Mutating a minibinder against a DUF4129 protein

The target is a DUF4129 domain-containing protein from Corallococcus.

Target sequence: MLAGWVVGYWVGGLPSFFVGRYLNNDLRRADPASLRQRLKAEYYISHLILAELGRRGEDLARYEEPILQLLRSESGDQRRHGWASLRYFYPTRAEALADYKHEASAEECRRQVEEVLTRSAG

Starting binder sequence: SVKTLDDFVKLVEDYLKDNGDLSDDAKKFFRDLISAAKNFFAQNNLTEEEQQDQLKIIVLLFKRLVEEVQ

Predicted complex (target, then binder):
């Protein structure tokens, strides 16, 4: 889904070769702690990072928190990318956040996430 | 900061100009990257948001390639 539309713009040509050879190989060599940090720092490829962790057989639940932090970001771009990754890799959480709108104000986005997290904990 | 495809092309061309001692293979690879980016943007009707997403990815890719040749 997310990987498909990003790869879809580059599939079948030199851009797809560049992504596969260099970016994905870089991710394959990184340790899990590094990849966890990069979920926020390189949020625009968070879906590729999560796909690599999944390929390794990692428990993706351990990597959810950085994605939840993106949803609460002051940056609308970070919220947009975090939402896309959450929907694909954490569908149960995304269902609980069905009313979340990454286009809303940063404060409203934070409030929606915190409300769901508080409700889930209770 | 890279805001457009032209910004990206200039970034890579400046790198090549400043690093004339790169191997012929490395130079070709960077020129092929420019050509691939131009071709991709020309062949797709990307929204402004999609263009910005793709530019972030290709800049990251360029930085990784620079690190590899150094």
């Amino acid at each position: 889904m997310l990987a498909g539309w990003v790869v879809g713009y580059w599939v079948g040509g030199l851009p797809s070769f560049f992504v596969g050879r260099y970016l994905n190989n870089d991710l394959r060599r990184a340790d899990p702690a590094s990849l966890r940090q990069r979920l926020k720092a390189e949020y625009y490829i968070s879906h590729l990072i999560l796909a690599e962790l999944g390929r390794r057989g990692e428990d993706l639940a351990r990597y959810e928190e950085p994605i939840l932090q993106l949803l609460r970001s002051e940056s609308g771009d970070q919220r947009r990318h975090g939402w896309a990754s959450l929907r694909y890799f954490y569908p149960t959480r995304a269902e609980a956040l069905a009313d979340y709108k990454h286009e809303a104000s940063a404060e409203e986005c934070r409030r929606q996430v915190e409300e769901v997290l508080t409700r889930s904990a209770g | 900061s890279v805001k457009t495809l032209d910004d990206f092309v200039k970034l890579v061309e400046d790198y090549l100009k400043d690093n004339g001692d790169l191997s012929d293979d490395a130079k070709k690879f960077f020129r092929d990257l420019i050509s691939a980016a131009k071709n991709f943007f020309a062949q797709n009707n990307l929204t402004e948001e999609e263009q910005q997403d793709q530019l972030k990815i290709i800049v990251l890719l360029f930085k990784r390639l620079v690190e590899e040749v150094q």

All structures and binding outcomes here are computed predictions, and none is measured in an experiment.

1. Q: In the starting design, our first template, D32 on helix 2 only grazes target F18. How does D32E look for binding? A: Unremarkable, with predicted binding about the same, so the template stays. E32 also just grazes F18, though binder A36 loses contact with target P15. Lengthening an acidic side chain probably matters little at so marginal a contact.

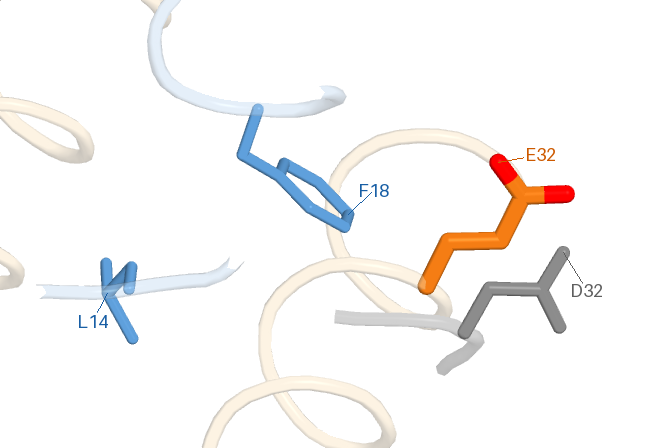
D32E near target L14 and F18, with the old side chain in gray, the new one in orange and target residues in blue. Dashes in these pictures mark polar contacts in a single prediction; the text follows the consensus of the predictions, so the two can differ.

2. Q: On binder helix 2, F29 rests against target F18 and Y22, and L33 against target F18. Does F29Y+L33K weaken binding? A: Yes, it is predicted to, and the pair is dropped. The binder cannot be placed reliably, so its new contacts are unknown. A hydroxyl and a charge may suit this aromatic patch poorly, but we cannot blame either mutation alone.

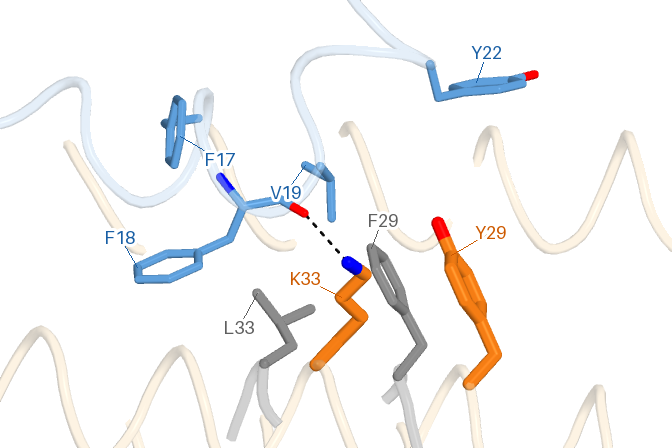
F29Y+L33K with target F17, F18, V19 and Y22.

3. Q: Binder A36 on helix 2 touches target P15, while L60 on helix 3 nestles among target L23, E42, Y44 and I45. Would A36D+L60T likely compromise the binder's hold? A: Yes, the predicted hold loosens, and we keep the template. No dependable arrangement of the complex emerges. A small, polar threonine may fill the leucine's site poorly, or the added charge at 36 may be costly.

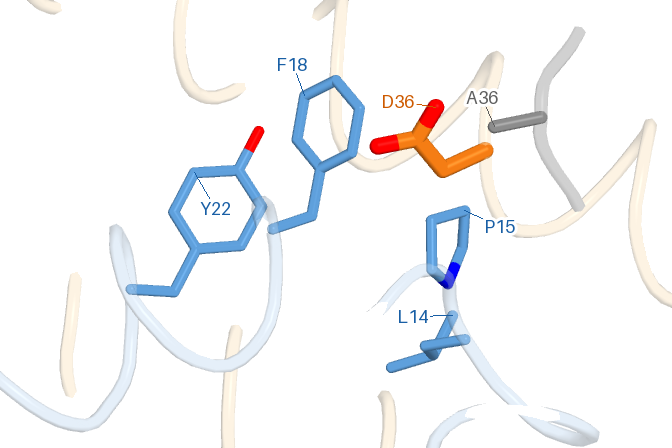
A36D with target L14, P15, F18 and Y22.

4. Q: Binder L61 on helix 3 lies against target F18 and Y22. Would the L61I variant hurt the grip? A: No, the predicted grip improves greatly, and this becomes the template. I61 meets the same rings. Elsewhere, binder R64 now touches target Y22, and binder E68 gains a salt bridge to target R21 and a hydrogen bond to Y22. Isoleucine branches closer to the backbone than leucine, which may seat the helix better for its neighbours.

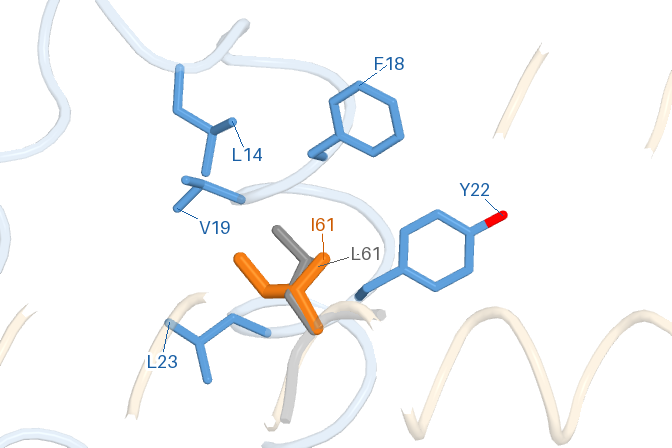
L61I with target L14, F18, V19, Y22 and L23.

5. Q: Binder I58 on helix 3 contacts target W10. If we introduce I58Y, should we expect the binder to improve? A: No, expect a steep decline; the template stands. Y58 lies against target L14 instead. Binder L65 picks up target F18, but binder A36 and L60 lose target P15 and E42, respectively. In this template, making room for the ring seems to disturb packing on both helices.

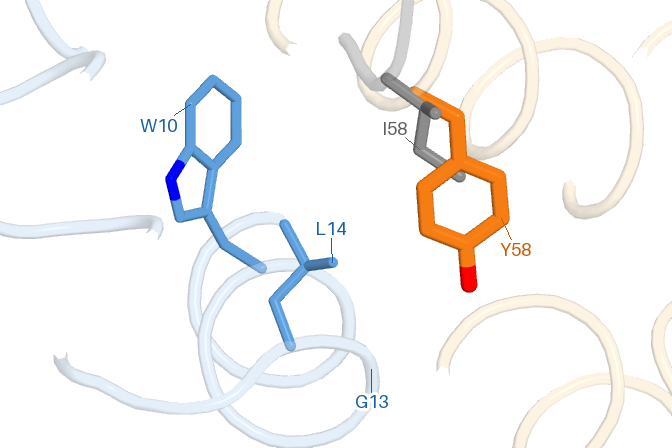
I58Y with target W10, G13 and L14.

6. Q: In the current template, binder A36 sits against target L14, P15 and F18. Would you expect A36D alone to help engage the target? A: No, it is predicted to hinder engagement, and we set it aside. The binder shifts, and D36 retains only F18. Binder F40 loses target Y9, and binder E68 loses its bridge to target R21 and its packing against Y22. A carboxylate probably fares poorly here without a polar partner to replace the water it sheds.

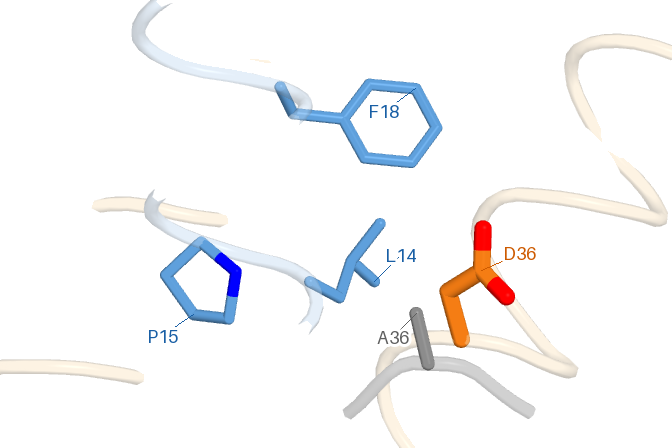
A36D with target L14, P15 and F18.

7. Q: Take binder A36 again, against target L14, P15 and F18, along with binder L65 on helix 3, which touches target Y22. How does A36D+L65K look for binding? A: Promising: predicted binding improves, and both mutations enter the template. The binder repositions, giving D36 a salt bridge to target R21, plus a hydrogen bond and packing with Y22. Binder F29 gains contact with Y22, while binder D32, F40 and R64 lose some packing. K65 has no lasting target contact, yet it is the only difference from step 6. It may favor a placement in which the aspartate finds partners; its effect without D36 is untested.

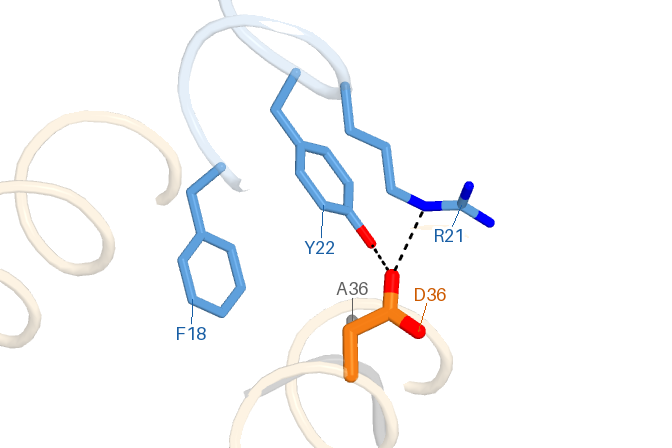
A36D with target F18, R21 and Y22, the old binder laid onto the new pose.

8. Q: On binder helix 3, Q54 brushes target L14 and F18, and I57 contacts target V19 and I45. Does Q54V+I57F weaken binding? A: Yes, severely in the prediction, so neither is kept. V54 skims F18, while F57 reaches target L14, P15, F18, V19, L23, I45 and L48. Binder D32 and L33 gain backbone hydrogen bonds with target Y22, but binder D53 loses its hydrogen bond to target H81. The ring may wedge the helix out of place, though the valine could also contribute. More contacts need not mean a better fit.

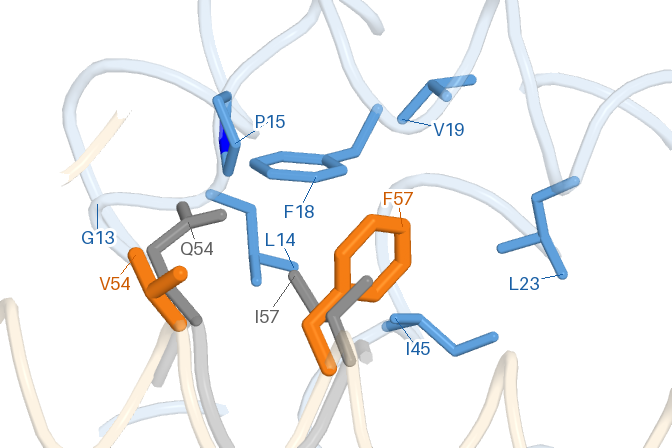
Q54V+I57F with target G13, L14, P15, F18, V19, L23 and I45.

9. Q: Binder D32 now just reaches target Y22, and binder L60 rests on target L23, E42 and Y44. Would D32L+L60K likely compromise the hold? A: Yes, the modelled hold is far weaker, and the template is unchanged. In a shifted complex, L32 meets target F18, and binder D36 and F40 gain target S16 and P15, respectively. K60 forms a salt bridge with E42 and keeps Y44, but loses L23. The bridge may not repay that hydrophobic loss, although the two mutations cannot be separated.

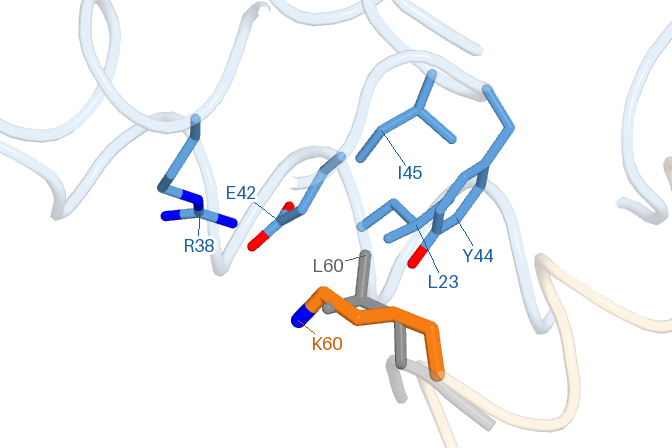
L60K with target L23, R38, E42, Y44 and I45.

10. Q: Stay with binder L60 and its target partners L23, E42 and Y44. Would the L60F variant hurt the grip? A: Yes, predicted binding falls sharply, so leucine remains. F60 touches the same residues, so the contacts do not explain the drop. Perhaps a flat, rigid ring fits this site less well than a branched chain.

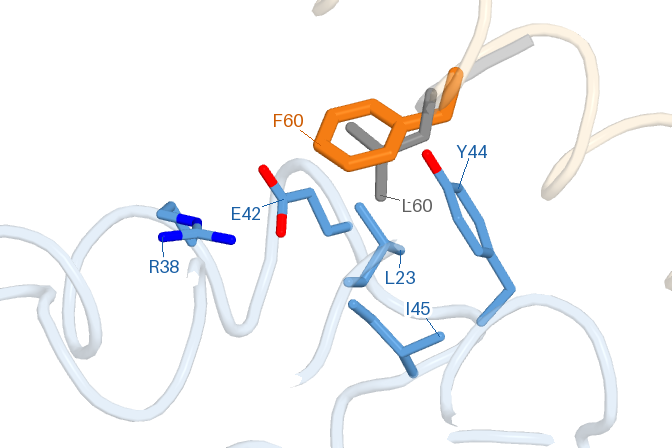
L60F with target L23, R38, E42, Y44 and I45.

11. Q: Binder D53 on helix 3 forms a salt bridge with target R80 and a hydrogen bond with H81, touches W10, and lies near the target's like-charged D77. If we introduce D53K, should we expect improvement? A: No, expect a decline, and aspartate stays. K53 finds no stable partner, binder E49 loses target R80, and binder I57 loses target I45. New contacts from binder K56, R64 and E68 to target Y43, D26 and R29, respectively, apparently fail to compensate. Pairing with R80 and H81 probably matters more than escaping repulsion from D77.

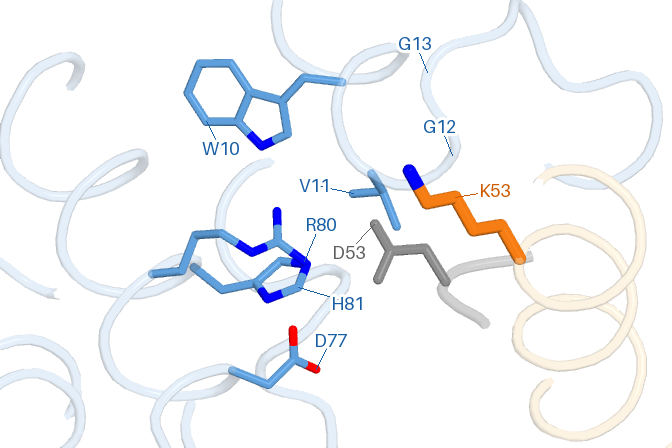
D53K with target W10, V11, G12, G13, D77, R80 and H81.

12. Q: Binder L60 still lies against target L23, E42 and Y44. Would you expect L60E to help engagement? A: No, it is predicted to hinder it greatly, and we discard it. E60 loses the leucine's packing and places a negative charge beside E42. Lost hydrophobic contact and charge repulsion likely add up.

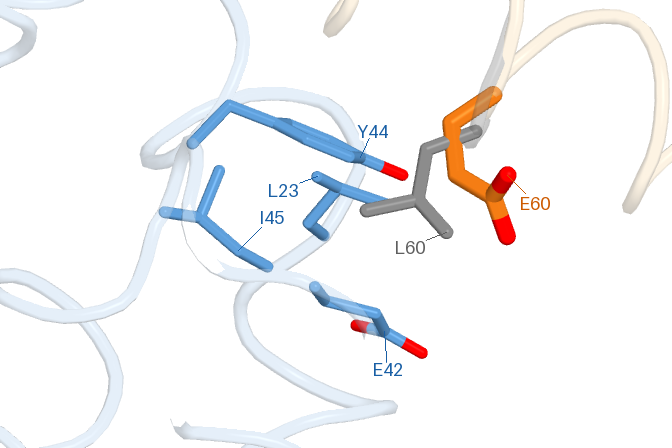
L60E with target L23, E42, Y44 and I45.

13. Q: Binder G20 sits in a loop with no regular target contact, while R64 on helix 3 forms salt bridges with target D26 and E42, close to target R38. How does G20P+R64K look for binding? A: Promising: computed binding improves, and the pair joins the template. P20 likewise has no regular partner. K64 keeps both bridges, remains near R38 and adds packing against D26. As the binder shifts, its D36 and E68 gain hydrogen bonds to target S16 and Y22, respectively. Proline may stiffen the loop and the slimmer lysine may fit better between the acids, but neither can claim the credit alone.

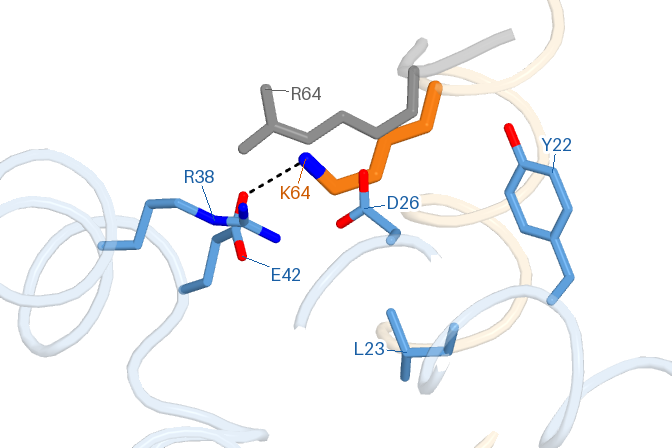
R64K with target Y22, L23, D26, R38 and E42.

14. Q: Binder I58 now only skims target V19, and binder K64 bridges target D26 and E42. Does I58L+K64R weaken binding? A: Yes, the prediction says it does, so the template holds. L58 meets target F18, and R64 keeps E42 but loses D26. The binder moves: its D36 trades target S16 for R21 and Y22, its L33 gains Y22, and its F29 and I61 lose target F18 and V19, respectively. The lost bridge and packing may explain the decline, with either mutation as the cause.

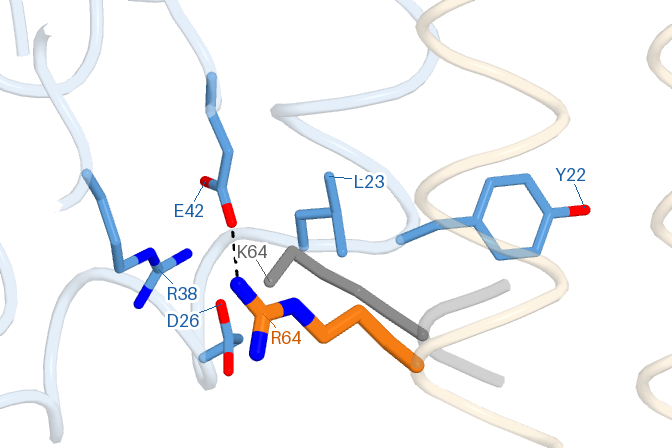
K64R with target Y22, L23, D26, R38 and E42.

15. Q: Binder F40 on helix 2 covers target L14 and P15, while binder K64 pairs with target D26 and E42. Would F40V+K64R likely compromise the hold? A: Yes, a weaker hold is predicted, and neither is adopted. V40 touches target F18 instead. R64 bridges D26 and makes a backbone hydrogen bond with target Y22, but loses E42. Both returns to arginine thus give up a bridge, which hints that lysine suits this template, though removing the phenylalanine ring could matter as much.

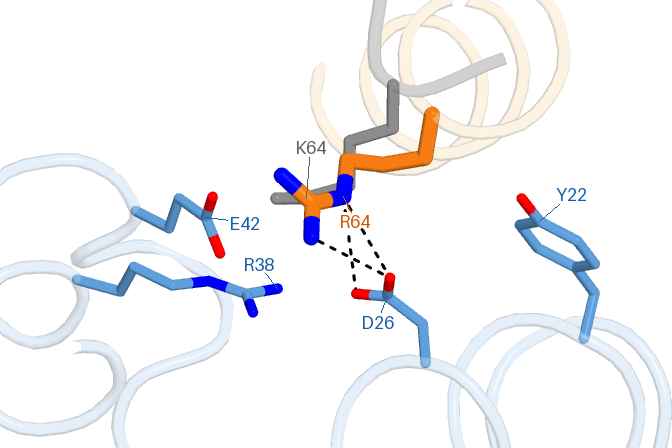
K64R with target Y22, D26, R38 and E42.

16. Q: Binder I58 remains in glancing contact with target V19. Would the I58Y variant of this template hurt the grip? A: No, the predicted grip improves, and this becomes the template. Y58 settles against V19, and binder I57 gains target Y44. Binder D53 is no longer close to target D77, though binder E68 loses its hydrogen bond to target Y22. Why the contrast with step 5? There the isoleucine has a contact with target W10 to lose. The intervening mutations appear to reposition the binder so that the ring fills space that isoleucine leaves open.

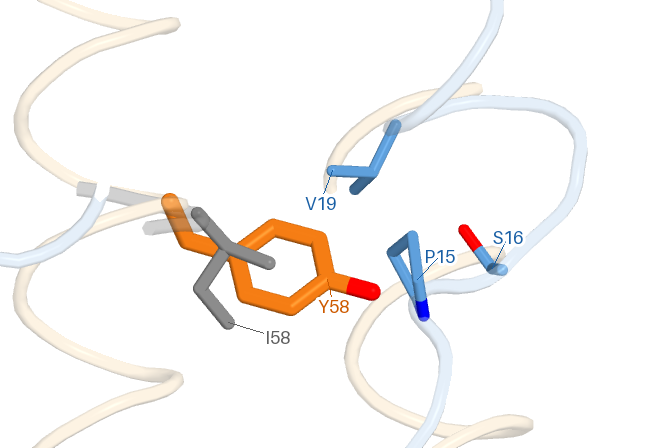
I58Y with target P15, S16 and V19.

The best design carries G20P+A36D+I58Y+L61I+R64K+L65K. It is predicted to bind far better than the start, and its interface is modelled with confidence.

Final binder sequence: SVKTLDDFVKLVEDYLKDNPDLSDDAKKFFRDLISDAKNFFAQNNLTEEEQQDQLKIYVLIFKKKVEEVQ

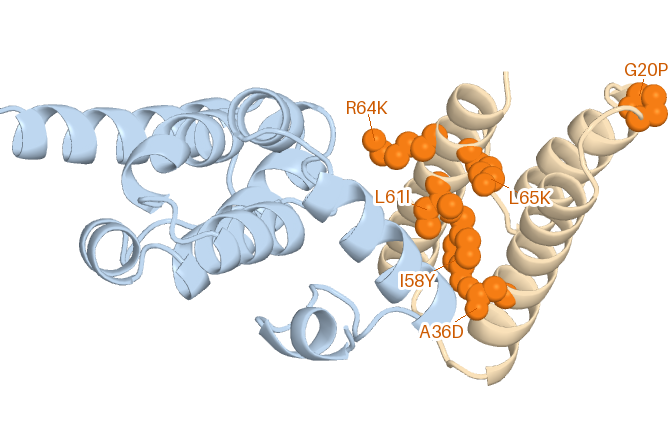
The whole final complex, with the target in pale blue, the binder in pale orange and side chains that differ from the start as orange spheres.

So what does this target want from a binder? The predictions favor a closely fitted hydrophobic centre. On binder helix 3, I57, Y58, L60 and I61 cover target V19, Y22, L23, Y44 and I45. Isoleucine at 61 and leucine at 60 have the clearest support, while tyrosine at 58 helps only in the later template. On helix 2, F29, L33 and F40 supply nonpolar surface for target P15, F18 and Y22. Aspartate at 36 is favored in the company of K65, where it finds a polar partner such as target S16 or R21.

Around that centre, the predictions favor complementary charges: acidic binder E49 and D53 for target R80, binder K56 for target D77, and a basic residue at 64, probably best lysine, for target D26 and E42. They argue against a ring or a charge at binder position 60 and a positive charge at 53. With less certainty, since these mutations come in pairs, they also argue against extra bulk at 57, added polarity at 29 and 33, and a smaller side chain at 40.